The target is a DUF4440 domain-containing protein from bacteria, and the sequence used here may be only one domain of it.

Target sequence: MVSDAPVGDVERLAAIEAIKQLKARYFRSLDGQDWEGFRGVFTEDARIGPNESGRPGRRIVGPQGRDEFLALVKTRMAQVTSVHHGHMPEIDVLSPTEARGIWAMEDLLVFPDSSPMARLHGFGHYHERYVRSREGWKIASTRLTRIRVELDWRDVAGSGEIAR

The site studied lies where one face of a target helix (Leu72, Thr75, Arg76) meets neighbouring strands that present Leu109, Phe111, Leu120, Val149 and Trp153. Loops carrying Ser115, Pro116 and Ala157 border it. Most of this surface is greasy, with arginines and exposed backbone around it.

The binder is a minibinder of three helices.

Starting binder: NKMLEKLEKMLKALEEFMKELKESGLTVEAFKEMLEEMKELLKELKEFYKYMEENPVSDETKKRYEEVLKKYRKVYAEWWML

Here is the predicted structure of the unmutated complex.
Amino acid sequence: MVSDAPVGDVERLAAIEAIKQLKARYFRSLDGQDWEGFRGVFTEDARIGPNESGRPGRRIVGPQGRDEFLALVKTRMAQVTSVHHGHMPEIDVLSPTEARGIWAMEDLLVFPDSSPMARLHGFGHYHERYVRSREGWKIASTRLTRIRVELDWRDVAGSGEIAR
Amino acid sequence: NKMLEKLEKMLKALEEFMKELKESGLTVEAFKEMLEEMKELLKELKEFYKYMEENPVSDETKKRYEEVLKKYRKVYAEWWML
């Protein structure tokens, strides 16, 4: 019989800890704009998204490949201060080489004065798949869903200010 | 004048971003339509503001400006949520 024997308790716990540290590097690299470090948390063929803008009119974008995503994020975040945190992950180790996770998350983006927005504070979940190779555990796919987004708009002139 | 300068800076920043993304050699087709929409809405806001700075502003013109601003903010927020 060819058997997919379950992952033992020690191996499962070690994988969970390694994946938590992997996600910590994701956050630190992203927020610190360490793009080589950020690139390294993903598999070469990683898929990011599809992501949805939410309601109403729900736009859907993706999935993107790793390098497409990195080029976008690097350029988009250049003038932004960001903080991304993940919390209370539910990590399911499916085999010695495959796992998935759901993370509660929040992000805070602080924008330059040239932006119409001052801050974005979002809440949601990461939904991820991980694979393990000789190089260790890496993110094979990640998708962000949002529950709530708080927006702080800068004062861009309305018609009333023009009339003054 | 101060607000027109702000709108001009926002438009320049968007155009520079789009140029940098294109020069990266990677195409993000999924976002292309959204970025073009933001650019066109921002151009509209700039033209409306310029018109209203030089002319009497009716209630109808105010409403049209505010409508375009709402559309711009909606797309801008969506851009950052994706």

In the starting model, binder Trp80 sat among the target's Arg76, Met77, Val80, Leu109 and Phe111, while binder Glu37 and Glu78 formed salt bridges with target Arg59. All structures and outcomes described here were computed, not measured.

Round 1: M3I/S24Q/T27I/R73I

Should M3I/S24Q/T27I/R73I be made, recognition of the target was predicted to deteriorate sharply; the starting design remained the running best. On binder helix 3, Arg73 had lain against target Trp153 while its side chain hydrogen-bonded to the backbone of target Arg154. Ile73 kept the tryptophan but, having no polar group, could not keep the bond. On helix 1, Ile3 lost Met3's contact with target Ala157. The binder also shifted, so the loss cannot be assigned to one substitution.

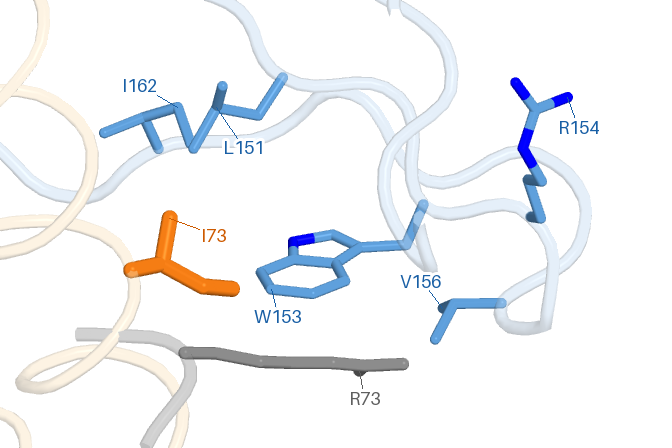
R73I in close-up, with the old side chain gray, the new one orange and target residues Leu151, Trp153, Arg154, Val156 and Ile162 blue. Only one of the repeated predictions is pictured each time, with dashes for its possible hydrogen bonds; the text follows the consensus of the predictions, so the two can differ.

Round 2: M34D/K62S/W80L

Adding M34D/K62S/W80L to the binder was expected to make binding much weaker, and the running best stood. Trp80, on helix 3, had filled a broad greasy patch of the target; Leu80 reached only Phe111 and Met117. The smaller side chain probably covered too little of that surface. On helix 2, Asp34 lost Met34's contact with target Arg59, and on helix 3 Ser62 lost Lys62's contact with target Ser159. The three effects were not separated.

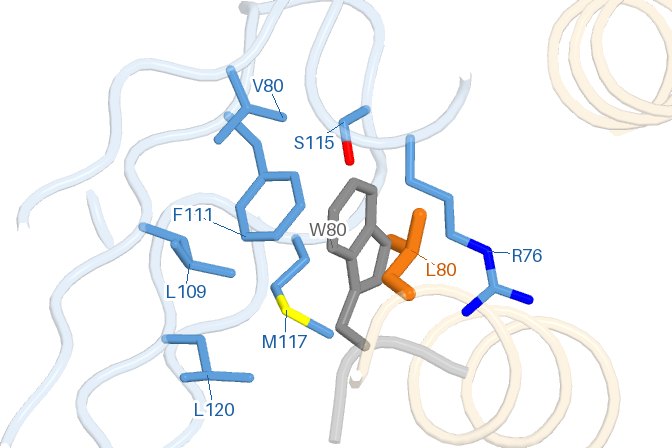
W80L in close-up, with target residues Arg76, Val80, Leu109, Phe111, Ser115, Met117 and Leu120.

Round 3: M34F/E66K/K74S/E78R

The binding outlook for M34F/E66K/K74S/E78R was negative by prediction, and the running best was kept. On helix 3, Glu78 had paired with target Arg59; Arg78 instead brought a positive charge close to target Arg58, where repulsion is a likely cost. Lys66 gave up Glu66's hydrogen bond to target Ser159, and Phe34 touched nothing on the target. Position 74 faced no target residue before or after.

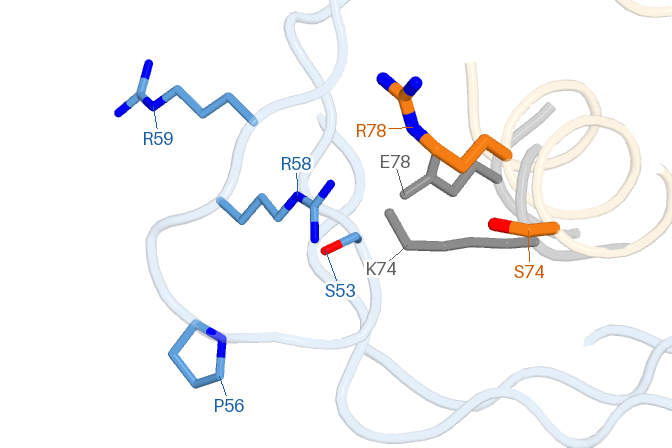
E78R and K74S in close-up, with target residues Ser53, Pro56, Arg58 and Arg59.

Round 4: M3Y

For M3Y, made alone, the predicted affinity moved down, and the running best was unchanged. Met3, near the start of helix 1, had rested on target Ala157. Tyr3 found no steady partner, perhaps because its bulk suited that spot poorly. The binder shifted, and Met10 and Phe17 on the same helix lost their contacts with target Pro116 and with Thr75 and Arg76. New salt bridges from binder Glu37 to target Arg55 and Arg58 did not offset this in the prediction.

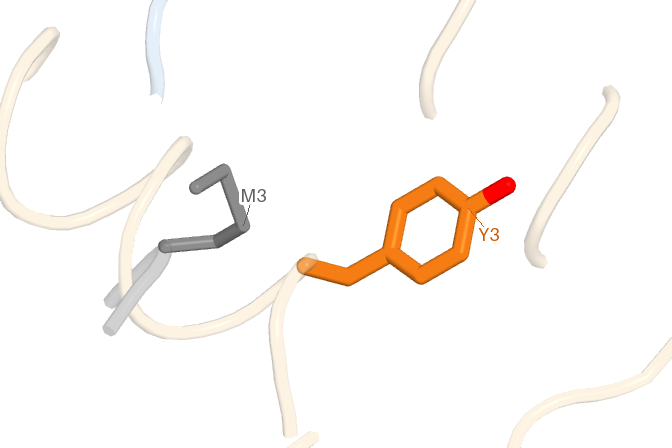
M3Y in close-up, with the old binder laid onto the new pose and no target residue close enough to be drawn.

Round 5: Y65F

Should Y65F be made, recognition of the target was predicted to deteriorate sharply, so Tyr65 stayed. This helix 3 side chain had hydrogen-bonded to the backbone of target Ala157 and lain against Ala157 and Ile162. Phe65 differs only by a missing hydroxyl, yet it merely grazed Ala157. Loss of the hydrogen bond is the likeliest cause, though the whole binder also moved and helix 1 contacts were lost.

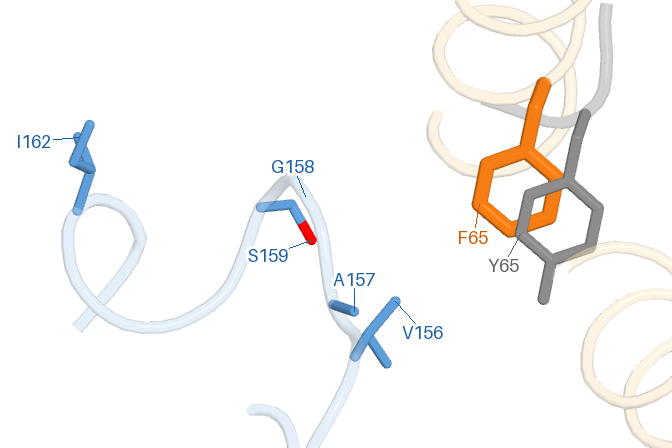
Y65F in close-up, with target residues Val156, Ala157, Gly158, Ser159 and Ile162.

Round 6: F17I/L26A/E66Y/R73Q

Adding F17I/L26A/E66Y/R73Q was expected to make binding weaker, and none of the four was carried forward. Gln73 lay against target Leu151 and Trp153 but lacked Arg73's hydrogen bond to the Arg154 backbone. On helix 1, Ile17 only brushed target Thr75 and Arg76, where the larger Phe17 had made firm contact. Tyr66 and Ala26 gained nothing. The pose shifted too, so the blame is shared.

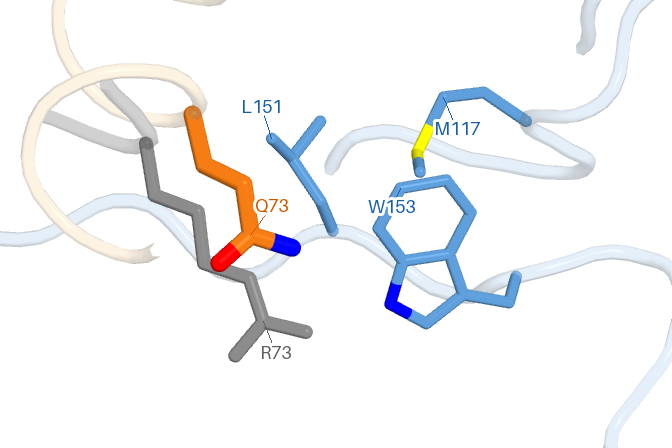
R73Q in close-up, with the old binder laid onto the new pose and target residues Met117, Leu151 and Trp153.

Round 7: L69F

The binding outlook for L69F was positive by prediction, and it became the running best. Leu69, on helix 3, had only grazed target Val156 and Ala157; Phe69 settled firmly on Val156, plausibly because its larger greasy surface reached further. The binder also shifted. On helix 2, Val28 gained target Glu68 and Ala71, and Phe31 gained Thr75, while Met3, Met10 and Phe17 of helix 1 gave up contacts.

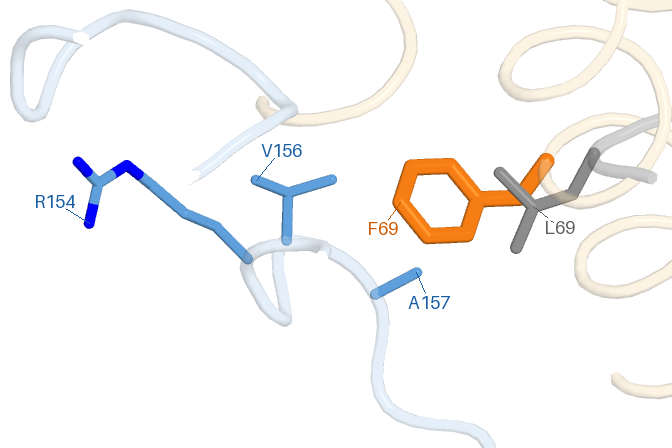
L69F in close-up, with target residues Arg154, Val156 and Ala157.

Round 8: L26W/K62D/F69L/M81Y

For L26W/K62D/F69L/M81Y, the predicted affinity moved far down, and the running best held. Leu69 lost the contact with target Val156. Tyr81, near the end of helix 3, kept target Val149 but lost Leu120, although its backbone gained a hydrogen bond to target Asn51. Trp26, in the first loop, reached target Gly62, Pro63 and Leu72. Val28 lost its new contacts as the pose moved, and no single substitution can be blamed.

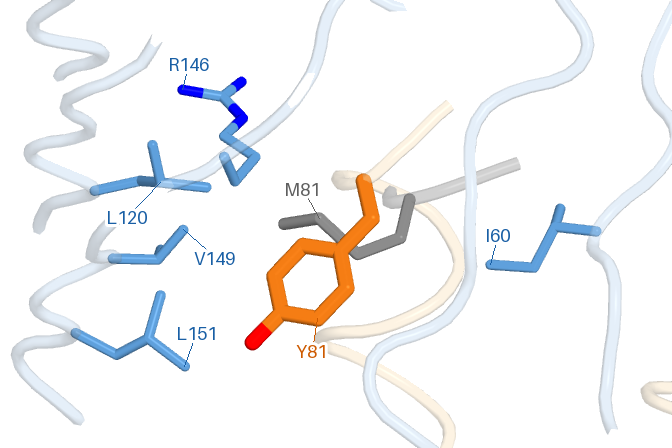
M81Y in close-up, with target residues Ile60, Leu120, Arg146, Val149 and Leu151.

Round 9: Y76I

Should Y76I be made, recognition of the target was predicted to deteriorate sharply, and Tyr76 was retained. This helix 3 residue had hydrogen-bonded to target Ser115 and lain against Pro116, Met117 and Trp153. Ile76 kept only Met117 and Trp153. Isoleucine has neither a hydroxyl nor an aromatic ring, which probably explains much of the loss, though the model also placed the binder differently.

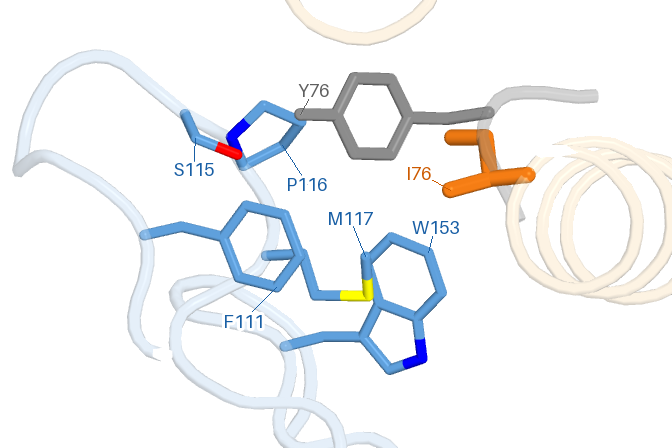
Y76I in close-up, with target residues Phe111, Ser115, Pro116, Met117 and Trp153.

Round 10: F17M/M18L/L42Y

Adding F17M/M18L/L42Y was expected to make binding tighter, and the set became the running best. On helix 2, Leu42 had touched only target Pro116; Tyr42 covered Ser114, Ser115 and Pro116. A larger side chain, part aromatic and part polar, plausibly suits that mixed surface. Positions 17 and 18 met no target residue before or after, but their share was not tested separately.

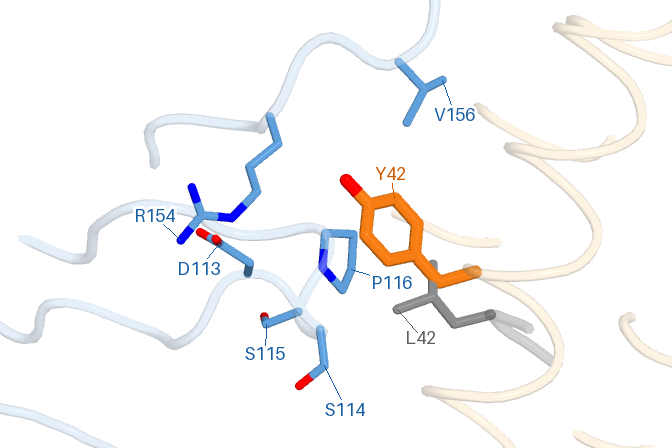
L42Y in close-up, with target residues Asp113, Ser114, Ser115, Pro116, Arg154 and Val156.

Round 11: E23S/L26M/E66M/R73E

The binding outlook for E23S/L26M/E66M/R73E was negative by prediction, and the running best remained. Glu73 still lay on target Trp153 but lost the hydrogen bond to the Arg154 backbone, a probable part of the cost. Met66 gained target Ile162 and Ala163, and Met26 kept Leu72. These greasy contacts did not make up the difference in the prediction.

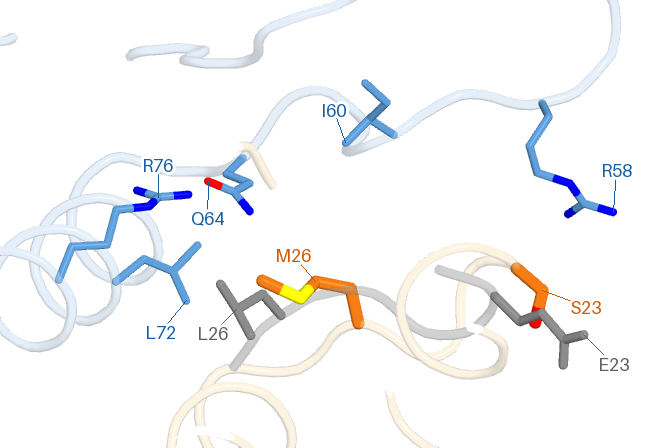
L26M and E23S in close-up, with target residues Arg58, Ile60, Gln64, Leu72 and Arg76.

Round 12: L35G/W80F/M81L

For L35G/W80F/M81L, the predicted affinity was flat, and the running best was not replaced. Phe80 kept its backbone hydrogen bond to target Arg76 and most of Trp80's greasy contacts, adding Leu120. Leu81 exchanged target Val149 for Leu120. Against this, Val28, Lys39 and Tyr42 lost contacts with target Thr75 or Ser114. Gains and losses may have cancelled.

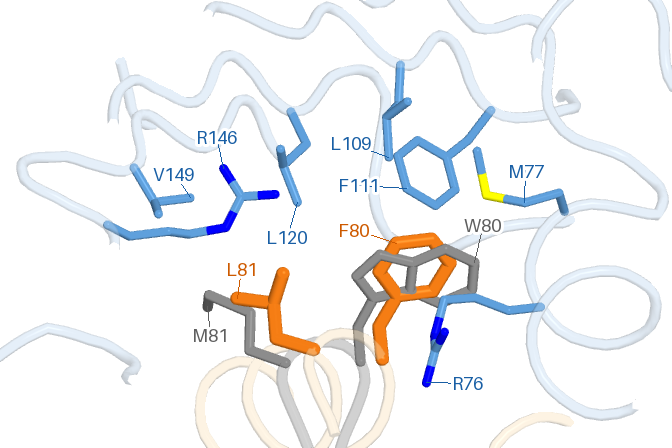
W80F and M81L in close-up, with target residues Arg76, Met77, Leu109, Phe111, Leu120, Arg146 and Val149.

Round 13: S24K

Should S24K be made, recognition of the target was predicted to continue essentially unaltered, and Ser24 stayed. Neither the serine nor the longer, charged lysine, at the end of helix 1, met the target. A position facing away from the interface would be expected to tolerate such a change.

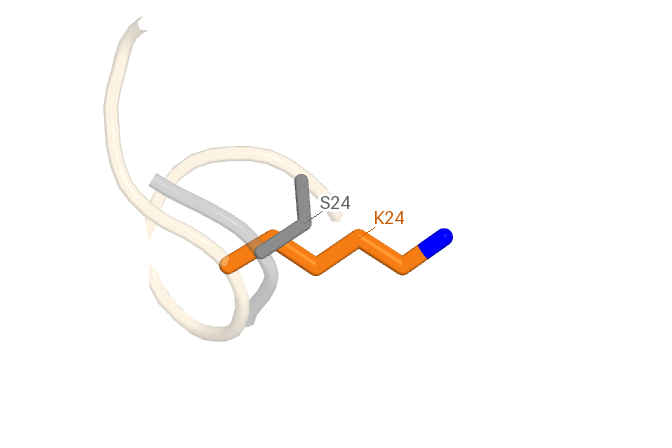
S24K in close-up, with no target residue close enough to be drawn.

Round 14: L4I/W80F/M81L

Adding L4I/W80F/M81L was expected to make binding weaker, and the running best was kept. Phe80 lost target Val80, Leu81 only skimmed Leu120 and Arg146, and Tyr76 lost Trp153. Round 12 had paired the same W80F/M81L with L35G instead of L4I. Since neither position 4 nor 35 touched the target, the contacts do not explain why the two sets differed.

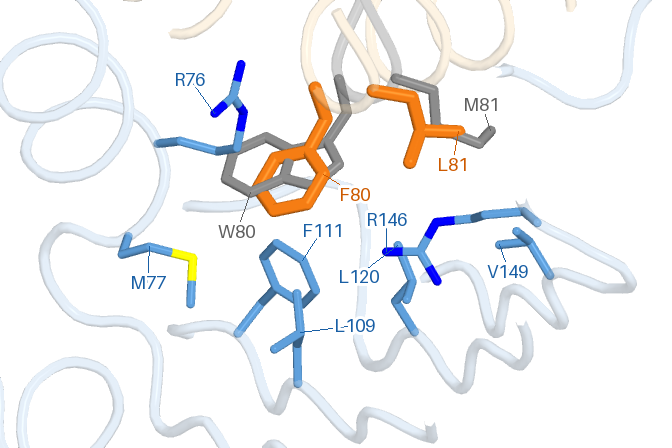
W80F and M81L in close-up, here alongside L4I, with target residues Arg76, Met77, Leu109, Phe111, Leu120, Arg146 and Val149.

Round 15: L26Q/L35G/F69L/M81L

The binding outlook for L26Q/L35G/F69L/M81L was positive by prediction, and the set became the running best. Gln26 kept target Leu72, and its backbone gained a hydrogen bond to target Gln64. Leu69 held Val156 as Phe69 had, Leu81 moved from Val149 to Leu120, and the retained Trp80 added Met117. Tyr42 kept only Pro116. Which substitution mattered most is unresolved.

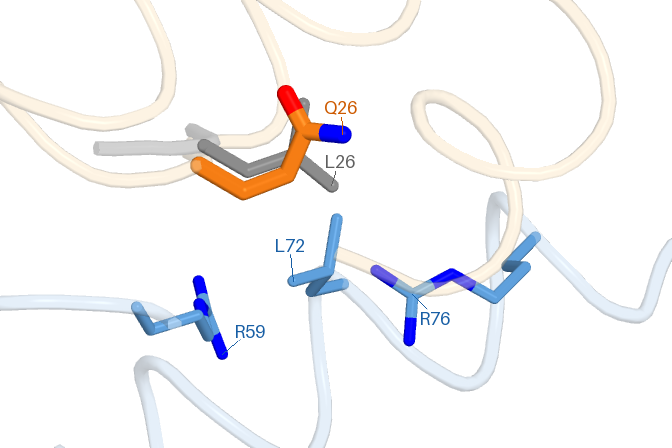
L26Q in close-up, with target residues Arg59, Leu72 and Arg76.

The last running best was the overall best, predicted to bind far better than the start.

Final binder: NKMLEKLEKMLKALEEMLKELKESGQTVEAFKEMGEEMKELYKELKEFYKYMEENPVSDETKKRYEEVLKKYRKVYAEWWLL

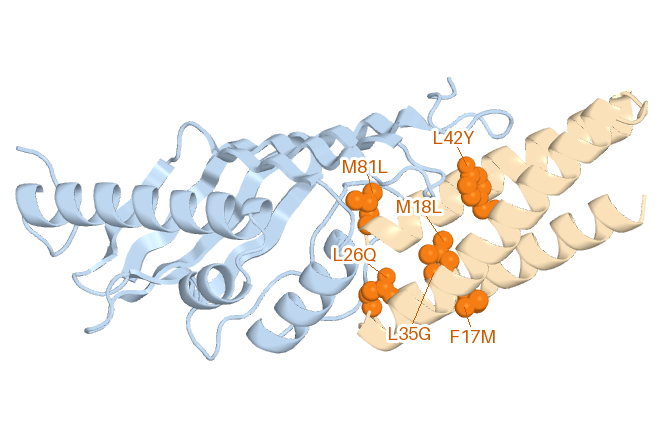
The whole final complex, with the target pale blue, the binder pale orange and the side chains that differ from the start shown as orange spheres.

What this target wants from a binder

The predictions favor a broad greasy helix 3 with a few well-placed polar groups. At position 80, Trp covers target Arg76, Leu109 and Phe111; Phe was sometimes tolerated, while Leu appeared only in a much weaker set. Position 76 wants Tyr, for target Ser115, Pro116 and Trp153. Position 73 favors Arg: Ile, Gln and Glu all kept Trp153 but lost the bond to the Arg154 backbone, though always alongside other changes. Tyr65 mattered in the starting pose, but it makes no listed contact in the final one, so its present value is open.

Elsewhere, position 69 accepts Phe or Leu if it reaches target Val156, and Tyr42 looks useful beside Pro116. On helix 2, Val28 and Phe31 rest on the target helix around Leu72. Leu81 and Gln26 belong to the best set, without individual proof. It seems wise to avoid positive charge near target Arg58 and Arg59, and to avoid trading a tyrosine that bonds to the target for a purely greasy side chain.